Designing a nanobody against the chaperone NapD

The starting design is a nanobody of 122 residues that sits against a helix and the neighbouring strands of NapD, a chaperone from Pseudomonadota. All structures and outcomes here are a model's predictions, plausible but untested by experiment.

Target sequence: MSRYNVCGVLVHARGEKAAGVAELLREMPGTEVHSVTDDGRLVVTVEDTEEQLAIDTISKLADVAGVISTSLVYHEFDDGESGENDESTGAVTAH

Starting nanobody sequence: QVQLQESGGGLVQAGGSLRLSCAASGNIFNFFATGWYRQAPGKEREFVAGINFDGRTKYADSVKGRFTISRDNAKNTVYLQMNSLKPEDTAVYYCAVSRRGRIDSEEDVAYWGQGTQVTVSS

The predicted pose of the binder on its target:
Amino acid sequence: MSRYNVCGVLVHARGEKAAGVAELLREMPGTEVHSVTDDGRLVVTVEDTEEQLAIDTISKLADVAGVISTSLVYHEFDDGESGENDESTGAVTAH
Amino acid sequence: QVQLQESGGGLVQAGGSLRLSCAASGNIFNFFATGWYRQAPGKEREFVAGINFDGRTKYADSVKGRFTISRDNAKNTVYLQMNSLKPEDTAVYYCAVSRRGRIDSEEDVAYWGQGTQVTVSS
């Protein structure tokens, strides 16, 4: 059964390095940069690819030169099972 | 590739306590569900306890009230506090991380630790 996994990640970088960080992140498997601010916040999505799971990609985000911190914005996946939906699970924005 | 390392297993008398630890090679516990499975000799591996990225926990019925899962995200470490241990808790305990938002199904496990033996004598 095919399963699709996407994670939204907030990456905080030094402001002067943010453009360079964005270039490095775009080269990582399954990684897209959706916005970059002047103060160094990058909104990123990471998903599974044939070559690398999102968990492995995410584990390396903090090692990218210029990254100060990473935090989860949201976690979404697609499966064919009925499951319990719970309002207590939510995205958290962190600085 | 993410690596998991368990510690804290050993031999303990019935009624005693142990604390297992699982350290990850990267900052992943804020993003993915993690937990513990166990396998006793001659039995299938079974779910013991899990903790989701948002901190919600789940336990197998056989351990509720005795075991507590927790985590320290700053140390990339998940813990299993095991109290009131019984001989039937004897097993190899495995740390696991899910590539998804649930850990209570083995098919979702991305990586396993090598396992740590827990032996509870009567």
């Amino acid at each position: 059964m095919s399963r699709y996994n996407v994670c939204g990640v907030l990456v905080h970088a030094r402001g002067e390095k943010a453009a360079g960080v964005a270039e490095l992140l775009r080269e990582m498997p399954g990684t897209e940069v959706h916005s970059v601010t002047d103060d160094g916040r990058l909104v990123v999505t990471v998903e599974d690819t044939e070559e690398q799971l999102a968990i492995d990609t995410i584990s390396k985000l903090a090692d990218v030169a210029g990254v100060i911190s990473t935090s989860l914005v949201y976690h979404e996946f697609d499966d064919g099972e009925s499951g319990e939906n719970d309002e207590s699970t939510g995205a958290v924005t962190a600085h | 590739q993410v690596q998991l390392q368990e510690s804290g297993g050993g031999l303990v008398q019935a009624g005693g306590s142990l604390r297992l630890s699982c350290a990850a090679s990267g900052n992943i516990f804020n993003f993915f569900a993690t937990g513990w499975y166990r396998q006793a000799p001659g039995k299938e591996r079974e779910f013991v306890a899990g903790i989701n990225f948002d901190g919600r926990t789940k336990y197998a019925d056989s351990v509720k009230g005795r075991f507590t899962i927790s985590r320290d995200n700053a140390k990339n470490t998940v813990y299993l506090q095991m109290n009131s241990l019984k001989p039937e808790d004897t097993a190899v305990y495995y740390c696991a991380v899910s590539r998804r938002g649930r850990i209570d199904s083995e098919e979702d496990v991305a990586y396993w630790g090598q396992g740590t033996q827990v032996t509870v004598s009567s």

Numbering runs sequentially along each chain, without an antibody scheme. In the nanobody's first binding loop, CDR1, F31 lies against the target's V9, I58, T70, S71 and L72, with a backbone hydrogen bond to H75. Its neighbour F32 touches target C7, I55, I58 and H75, while I28 rests on the helix at I55 and S59. In CDR2, F53 meets target L72 and H75. In CDR3, V97 touches target I55, R99 makes a backbone hydrogen bond to N5, R100 lies against R3, and Y111 hydrogen bonds to D56.

Each candidate carries substitutions in the nanobody and is compared with the incumbent, the best design so far.

Problem: What happens with F to I at position 32, in CDR1?

Solution: Predicted affinity is lower. The ring had covered target C7, I55, I58 and H75, and the model cannot place the variant with confidence. Isoleucine is also hydrophobic, so size or shape probably matters here.

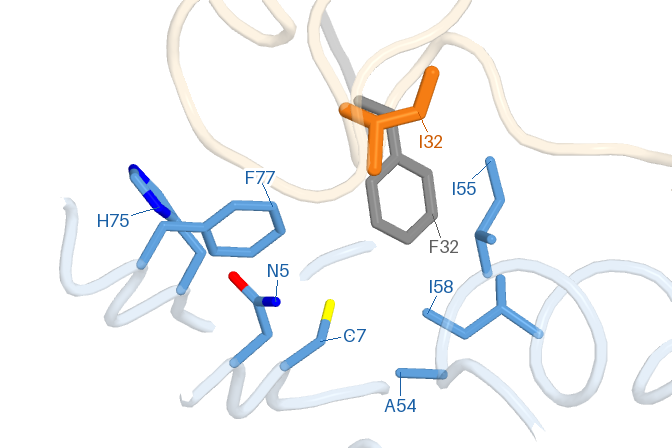
F to I at position 32 near target C7, I55 and I58, with the old side chain gray, the new one orange and target residues blue. Dashes in these pictures mark polar contacts in a single prediction; the description keeps to bonds found in a majority of the models.

Problem: How does F to N at position 31, in CDR1, fare alongside R to K at position 56, in CDR2?

Solution: The candidate ranks worse and has no reliable pose. Nanobody R56 only grazed target D86, whereas F31 covered the patch around V9, I58 and L72. A small polar amide seems ill suited there, though neither substitution is tested alone.

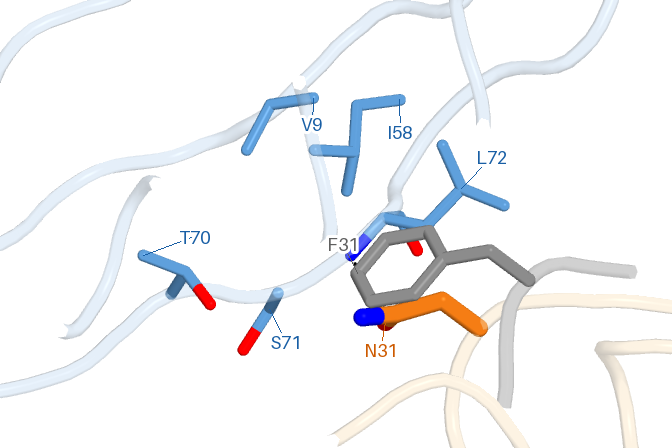
F to N at position 31, with target V9, I58 and L72.

Problem: What about F to Y at position 32, with R to D at position 102 in CDR3?

Solution: This is a poorer predicted binder, with an uncertain placement. Tyrosine brings a hydroxyl toward the target's nonpolar I55 and I58, and aspartate puts a negative charge where arginine brushed E81. Either could be costly.

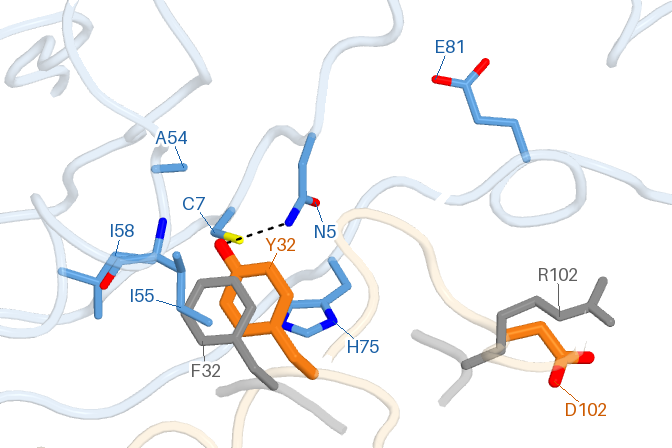
F to Y at position 32 and R to D at position 102, with target I55, I58 and E81.

Problem: Suppose F to L at position 32 comes with G to T at position 101, in CDR3. What follows?

Solution: By the model, binding is less likely, and no dependable pose emerges. Leucine lacks the flat ring that met target I55 and I58. Threonine may also constrain the loop where glycine skimmed H75 and F77.

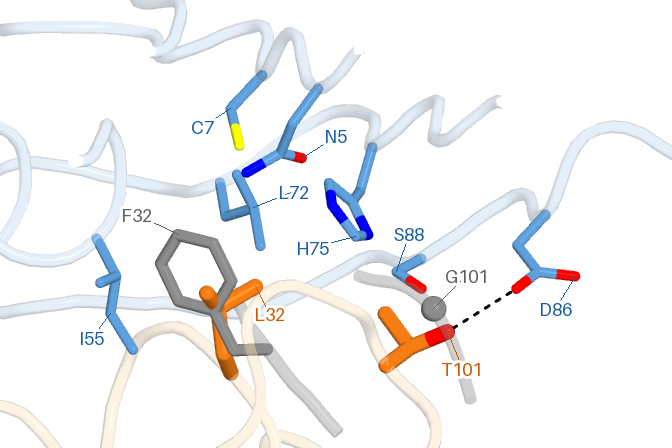
F to L at position 32 and G to T at position 101, with target C7, I55 and H75.

Problem: What comes of N to K at position 30, F to V at position 53 and R to Y at position 100, one in each binding loop?

Solution: Predicted affinity is higher, and this candidate becomes the incumbent. Where N30 grazed target L72, K30 hydrogen bonds to the backbone of T70. V53 keeps target L72 but gives up H75. Y100 replaces a positive charge beside target R3 with a hydrogen bond to it, and lies against N5 and F77. Nanobody R102 also gains a salt bridge to D79. Relief of repulsion plausibly helps, but the credit belongs to the set.

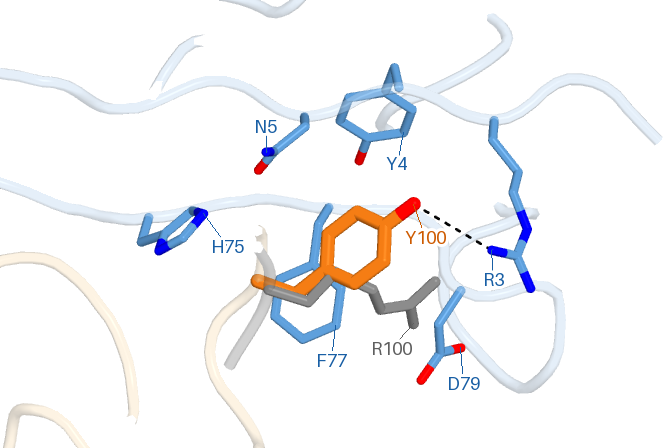
R to Y at position 100, with target R3, N5 and F77.

Problem: How does the new incumbent respond to F to I at position 32 and Y to F at position 100?

Solution: It ranks worse. The pose shifts, and I32 retains only target I55. F100 still touches R3, N5 and F77 but has no hydroxyl to bond with R3. A new contact between nanobody Y111 and target L53 apparently does not compensate.

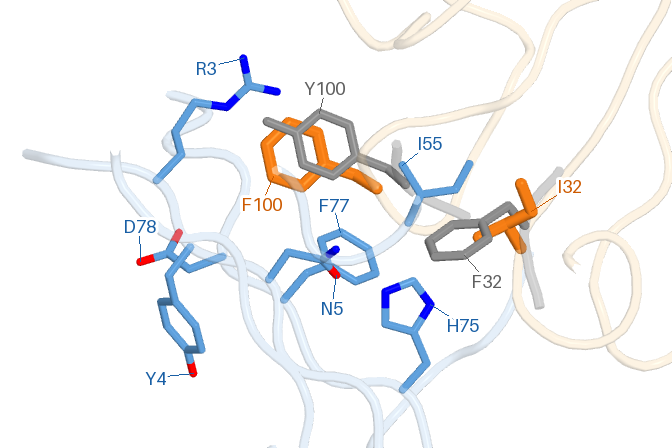
Y to F at position 100 and F to I at position 32, with target R3, I55 and F77.

Problem: What if F to V at position 31 is paired with Y to R at position 100?

Solution: Predicted affinity is far lower, and the placement becomes unreliable. Valine is probably too short to span target V9, I58 and L72, while arginine would restore the like charge beside R3.

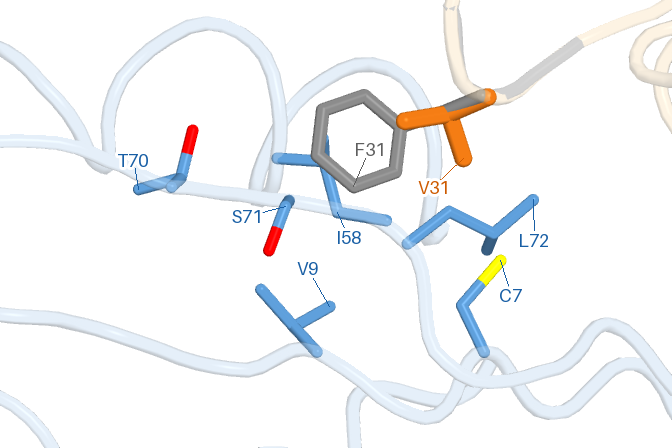
F to V at position 31, laid onto the earlier pose, with target V9, I58 and L72.

Problem: What do I to R at position 28, K to L at position 30 and R to H at position 102 do together?

Solution: They give a much poorer predicted binder, which the model cannot confidently dock. Arginine puts charge where isoleucine rested on target I55, leucine's side chain cannot hydrogen bond to T70, and mostly neutral histidine is unlikely to keep the salt bridges to D79 and E81. Their separate costs are unknown.

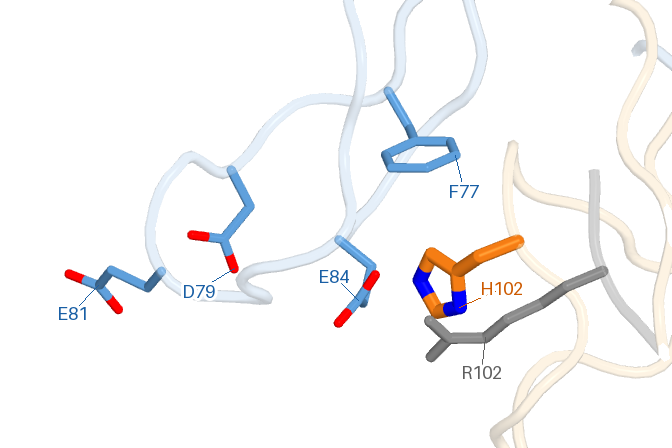
R to H at position 102, with target F77, D79 and E81.

Problem: Take K to N at position 30, F to P at position 32 and Y to R at position 100. Where does that lead?

Solution: The candidate ranks far worse, without a trustworthy pose. The reversions remove the side chains that bonded to target T70 and R3. Proline takes the ring away from I55 and I58 and may distort CDR1.

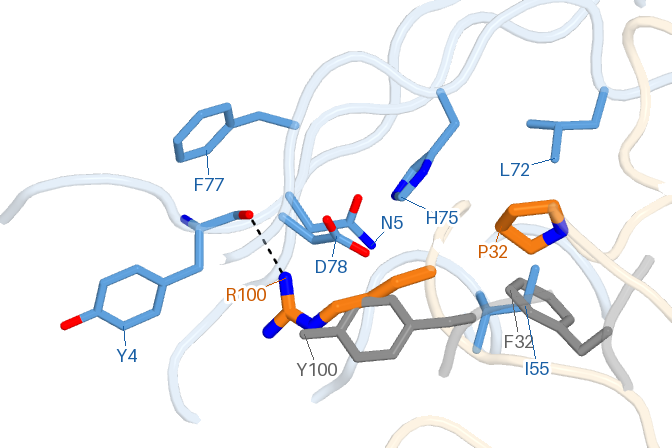
Y to R at position 100 and F to P at position 32, with target N5, I55 and F77.

Problem: And K to N at position 30, with Y to G at position 100 and I to V at position 103?

Solution: The model finds this one less likely to bind. In a shifted pose, N30 loses the bond to target T70, and G100 only skims N5, H75 and F77. Nanobody R102 loses its bridge to D79, while position 103 makes no lasting contact either way. Removing charge at 100 may not suffice without a side chain to fill the space.

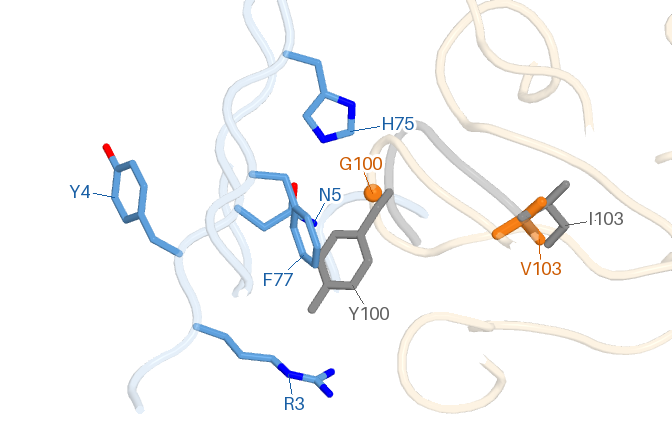
Y to G at position 100 and I to V at position 103, with target R3, N5 and F77.

Problem: How does CDR3 take R to S at position 99, R to K at position 102 and Y to F at position 111?

Solution: Predicted affinity falls sharply, leaving no firm pose. Phenylalanine cannot make tyrosine's hydrogen bond to target D56. Serine could in principle keep the backbone bond to N5, and lysine keeps the charge that paired with D79 and E81, so the contacts do not readily explain so large a fall.

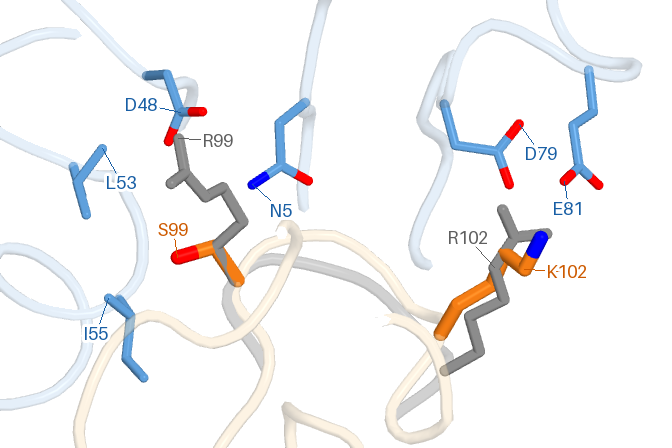
R to K at position 102 and R to S at position 99, laid onto the earlier pose, with target N5, D79 and E81.

Problem: What results from F to I at position 31 and G to K at position 101?

Solution: Binding is far less likely by the model, and the pose is in doubt. Branched isoleucine may cover the strands at target V9 and L72 poorly, and lysine may crowd H75 and F77, which glycine only brushed.

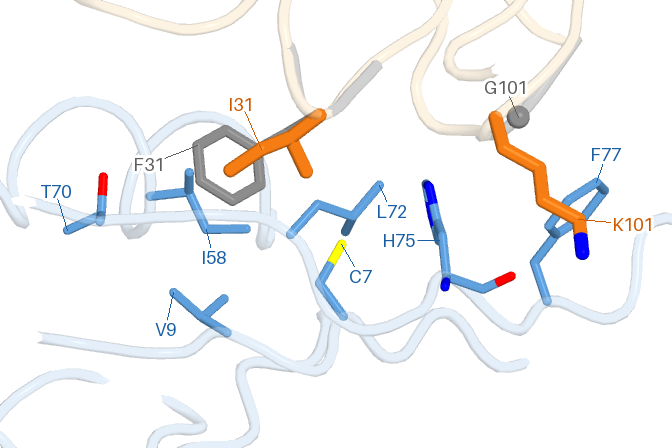
F to I at position 31 and G to K at position 101, laid onto the earlier pose, with target V9, L72 and F77.

Problem: What is the effect of D to S at position 104, in CDR3?

Solution: The candidate ranks better and takes over as incumbent. Neither residue holds a steady contact with the target. The pose shifts, target C7 passes from nanobody F32 to F31, and R102 loses its bridge to D79. These contacts do not explain the gain, though shedding negative charge may suit an acidic target.

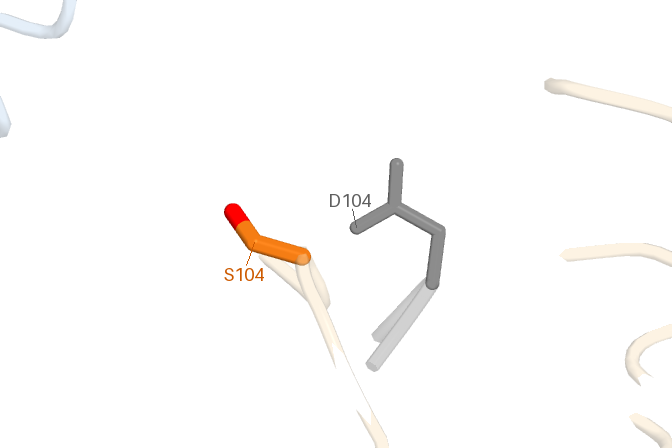
D to S at position 104, with the old binder laid onto the new pose and no target residue close enough to draw.

Problem: What happens with F to G at position 31 and F to W at position 32?

Solution: This is a far poorer predicted binder, with no convincing placement. Glycine strips away the side chain covering target C7, V9, I58 and L72. Tryptophan, beside I55 and I58, apparently cannot make up for that and may itself be too bulky.

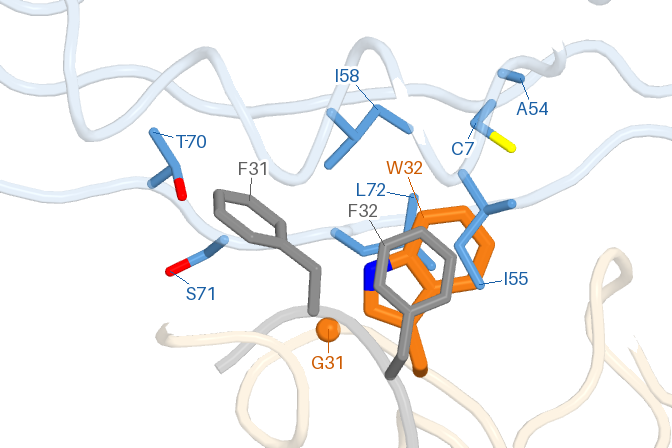
F to W at position 32 and F to G at position 31, with target C7, I55, I58 and L72.

Problem: How does G to L at position 26, in CDR1, fare?

Solution: Predicted affinity is lower. Leucine settles against target S59, which glycine only grazed, but the pose moves. Nanobody I28 loses target I55, and F31 cedes C7 to F32. Although R99 gains L53 and Y100 gains D79, the added bulk seems to unsettle a better fit.

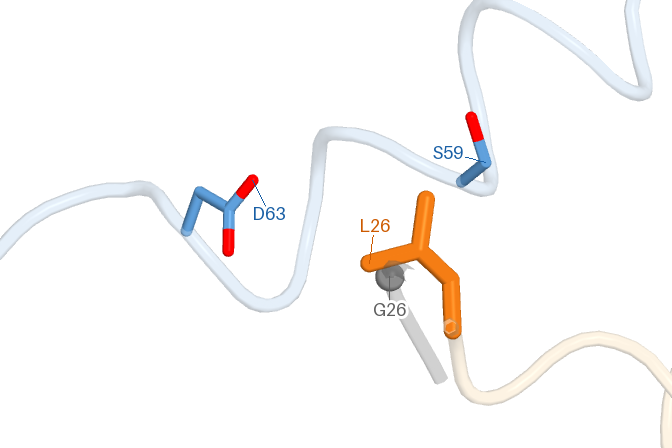
G to L at position 26, with target S59 and D63.

Problem: What about D to A at position 54, in CDR2, with R to Y at position 102?

Solution: The result is a better predicted binder and the new incumbent. Nanobody D54 had no steady contact, but alanine rests on target F77. Where R102 brushed D78, Y102 hydrogen bonds to R3 and lies along R3, F77, D78 and D79. As the pose shifts, nanobody N52 also reaches F77 and R99 reaches L53. Surrounding F77 with uncharged groups probably helps, though the substitutions are not separated.

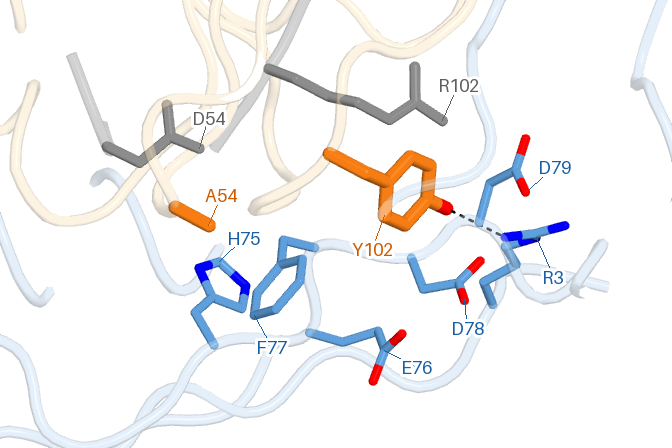
R to Y at position 102 and D to A at position 54, with target R3, F77 and D79.

Problem: What does N to V at position 27, in CDR1, do?

Solution: It ranks far worse, and the model loses confidence in the pose. Asparagine only grazed target A62, so contacts do not account for this. Perhaps it supports a loop shape that branched valine disfavors.

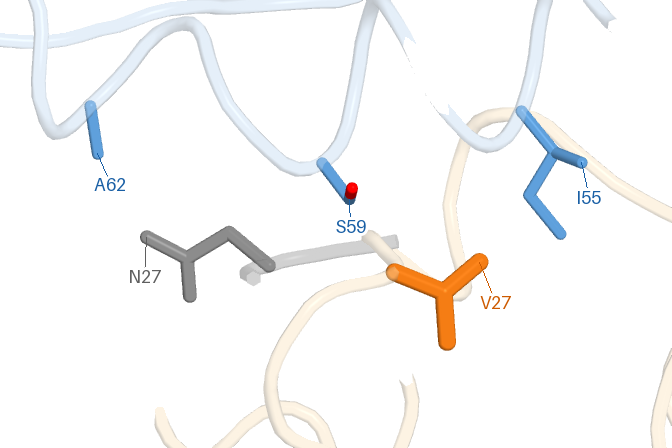
N to V at position 27, laid onto the earlier pose, with target I55, S59 and A62.

The best design overall carries K30, V53, A54, Y100, Y102 and S104. It ranks far better than the start, with a confidently predicted interface.

Final nanobody sequence: QVQLQESGGGLVQAGGSLRLSCAASGNIFKFFATGWYRQAPGKEREFVAGINVAGRTKYADSVKGRFTISRDNAKNTVYLQMNSLKPEDTAVYYCAVSRYGYISSEEDVAYWGQGTQVTVSS

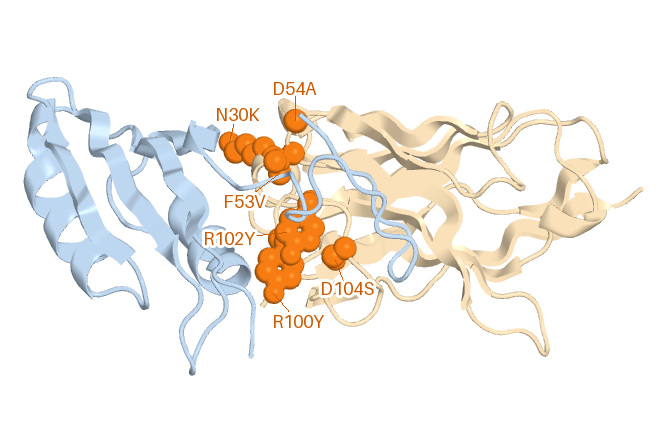
The final complex, with the target pale blue, the nanobody pale orange and side chains that differ from the start as orange spheres.

The predictions favor phenylalanines at nanobody positions 31 and 32, covering the hydrophobic surface formed by target C7, V9, I55, I58 and L72. Every candidate replacing either ranks worse, though most carry other substitutions too. Around them, I28, V97, A110 and Y111 rest on target I55. Polar anchors border this core: nanobody K30 bonds to the backbone of target T70, Y111 to D56, and R99 to N5 while forming a salt bridge with D48.

Near target R3 and F77, the model prefers tyrosines at 100 and 102, with Y102 now supplying the hydrogen bond to R3. Small uncharged residues at 52 to 54 meet target F77, and G101 makes a backbone hydrogen bond with E76. Serine is favored over aspartate at 104. The predictions argue against positive charge beside target R3, smaller side chains in the aromatic core, and leucine at 26 or valine at 27, where even lightly touching residues appear to matter.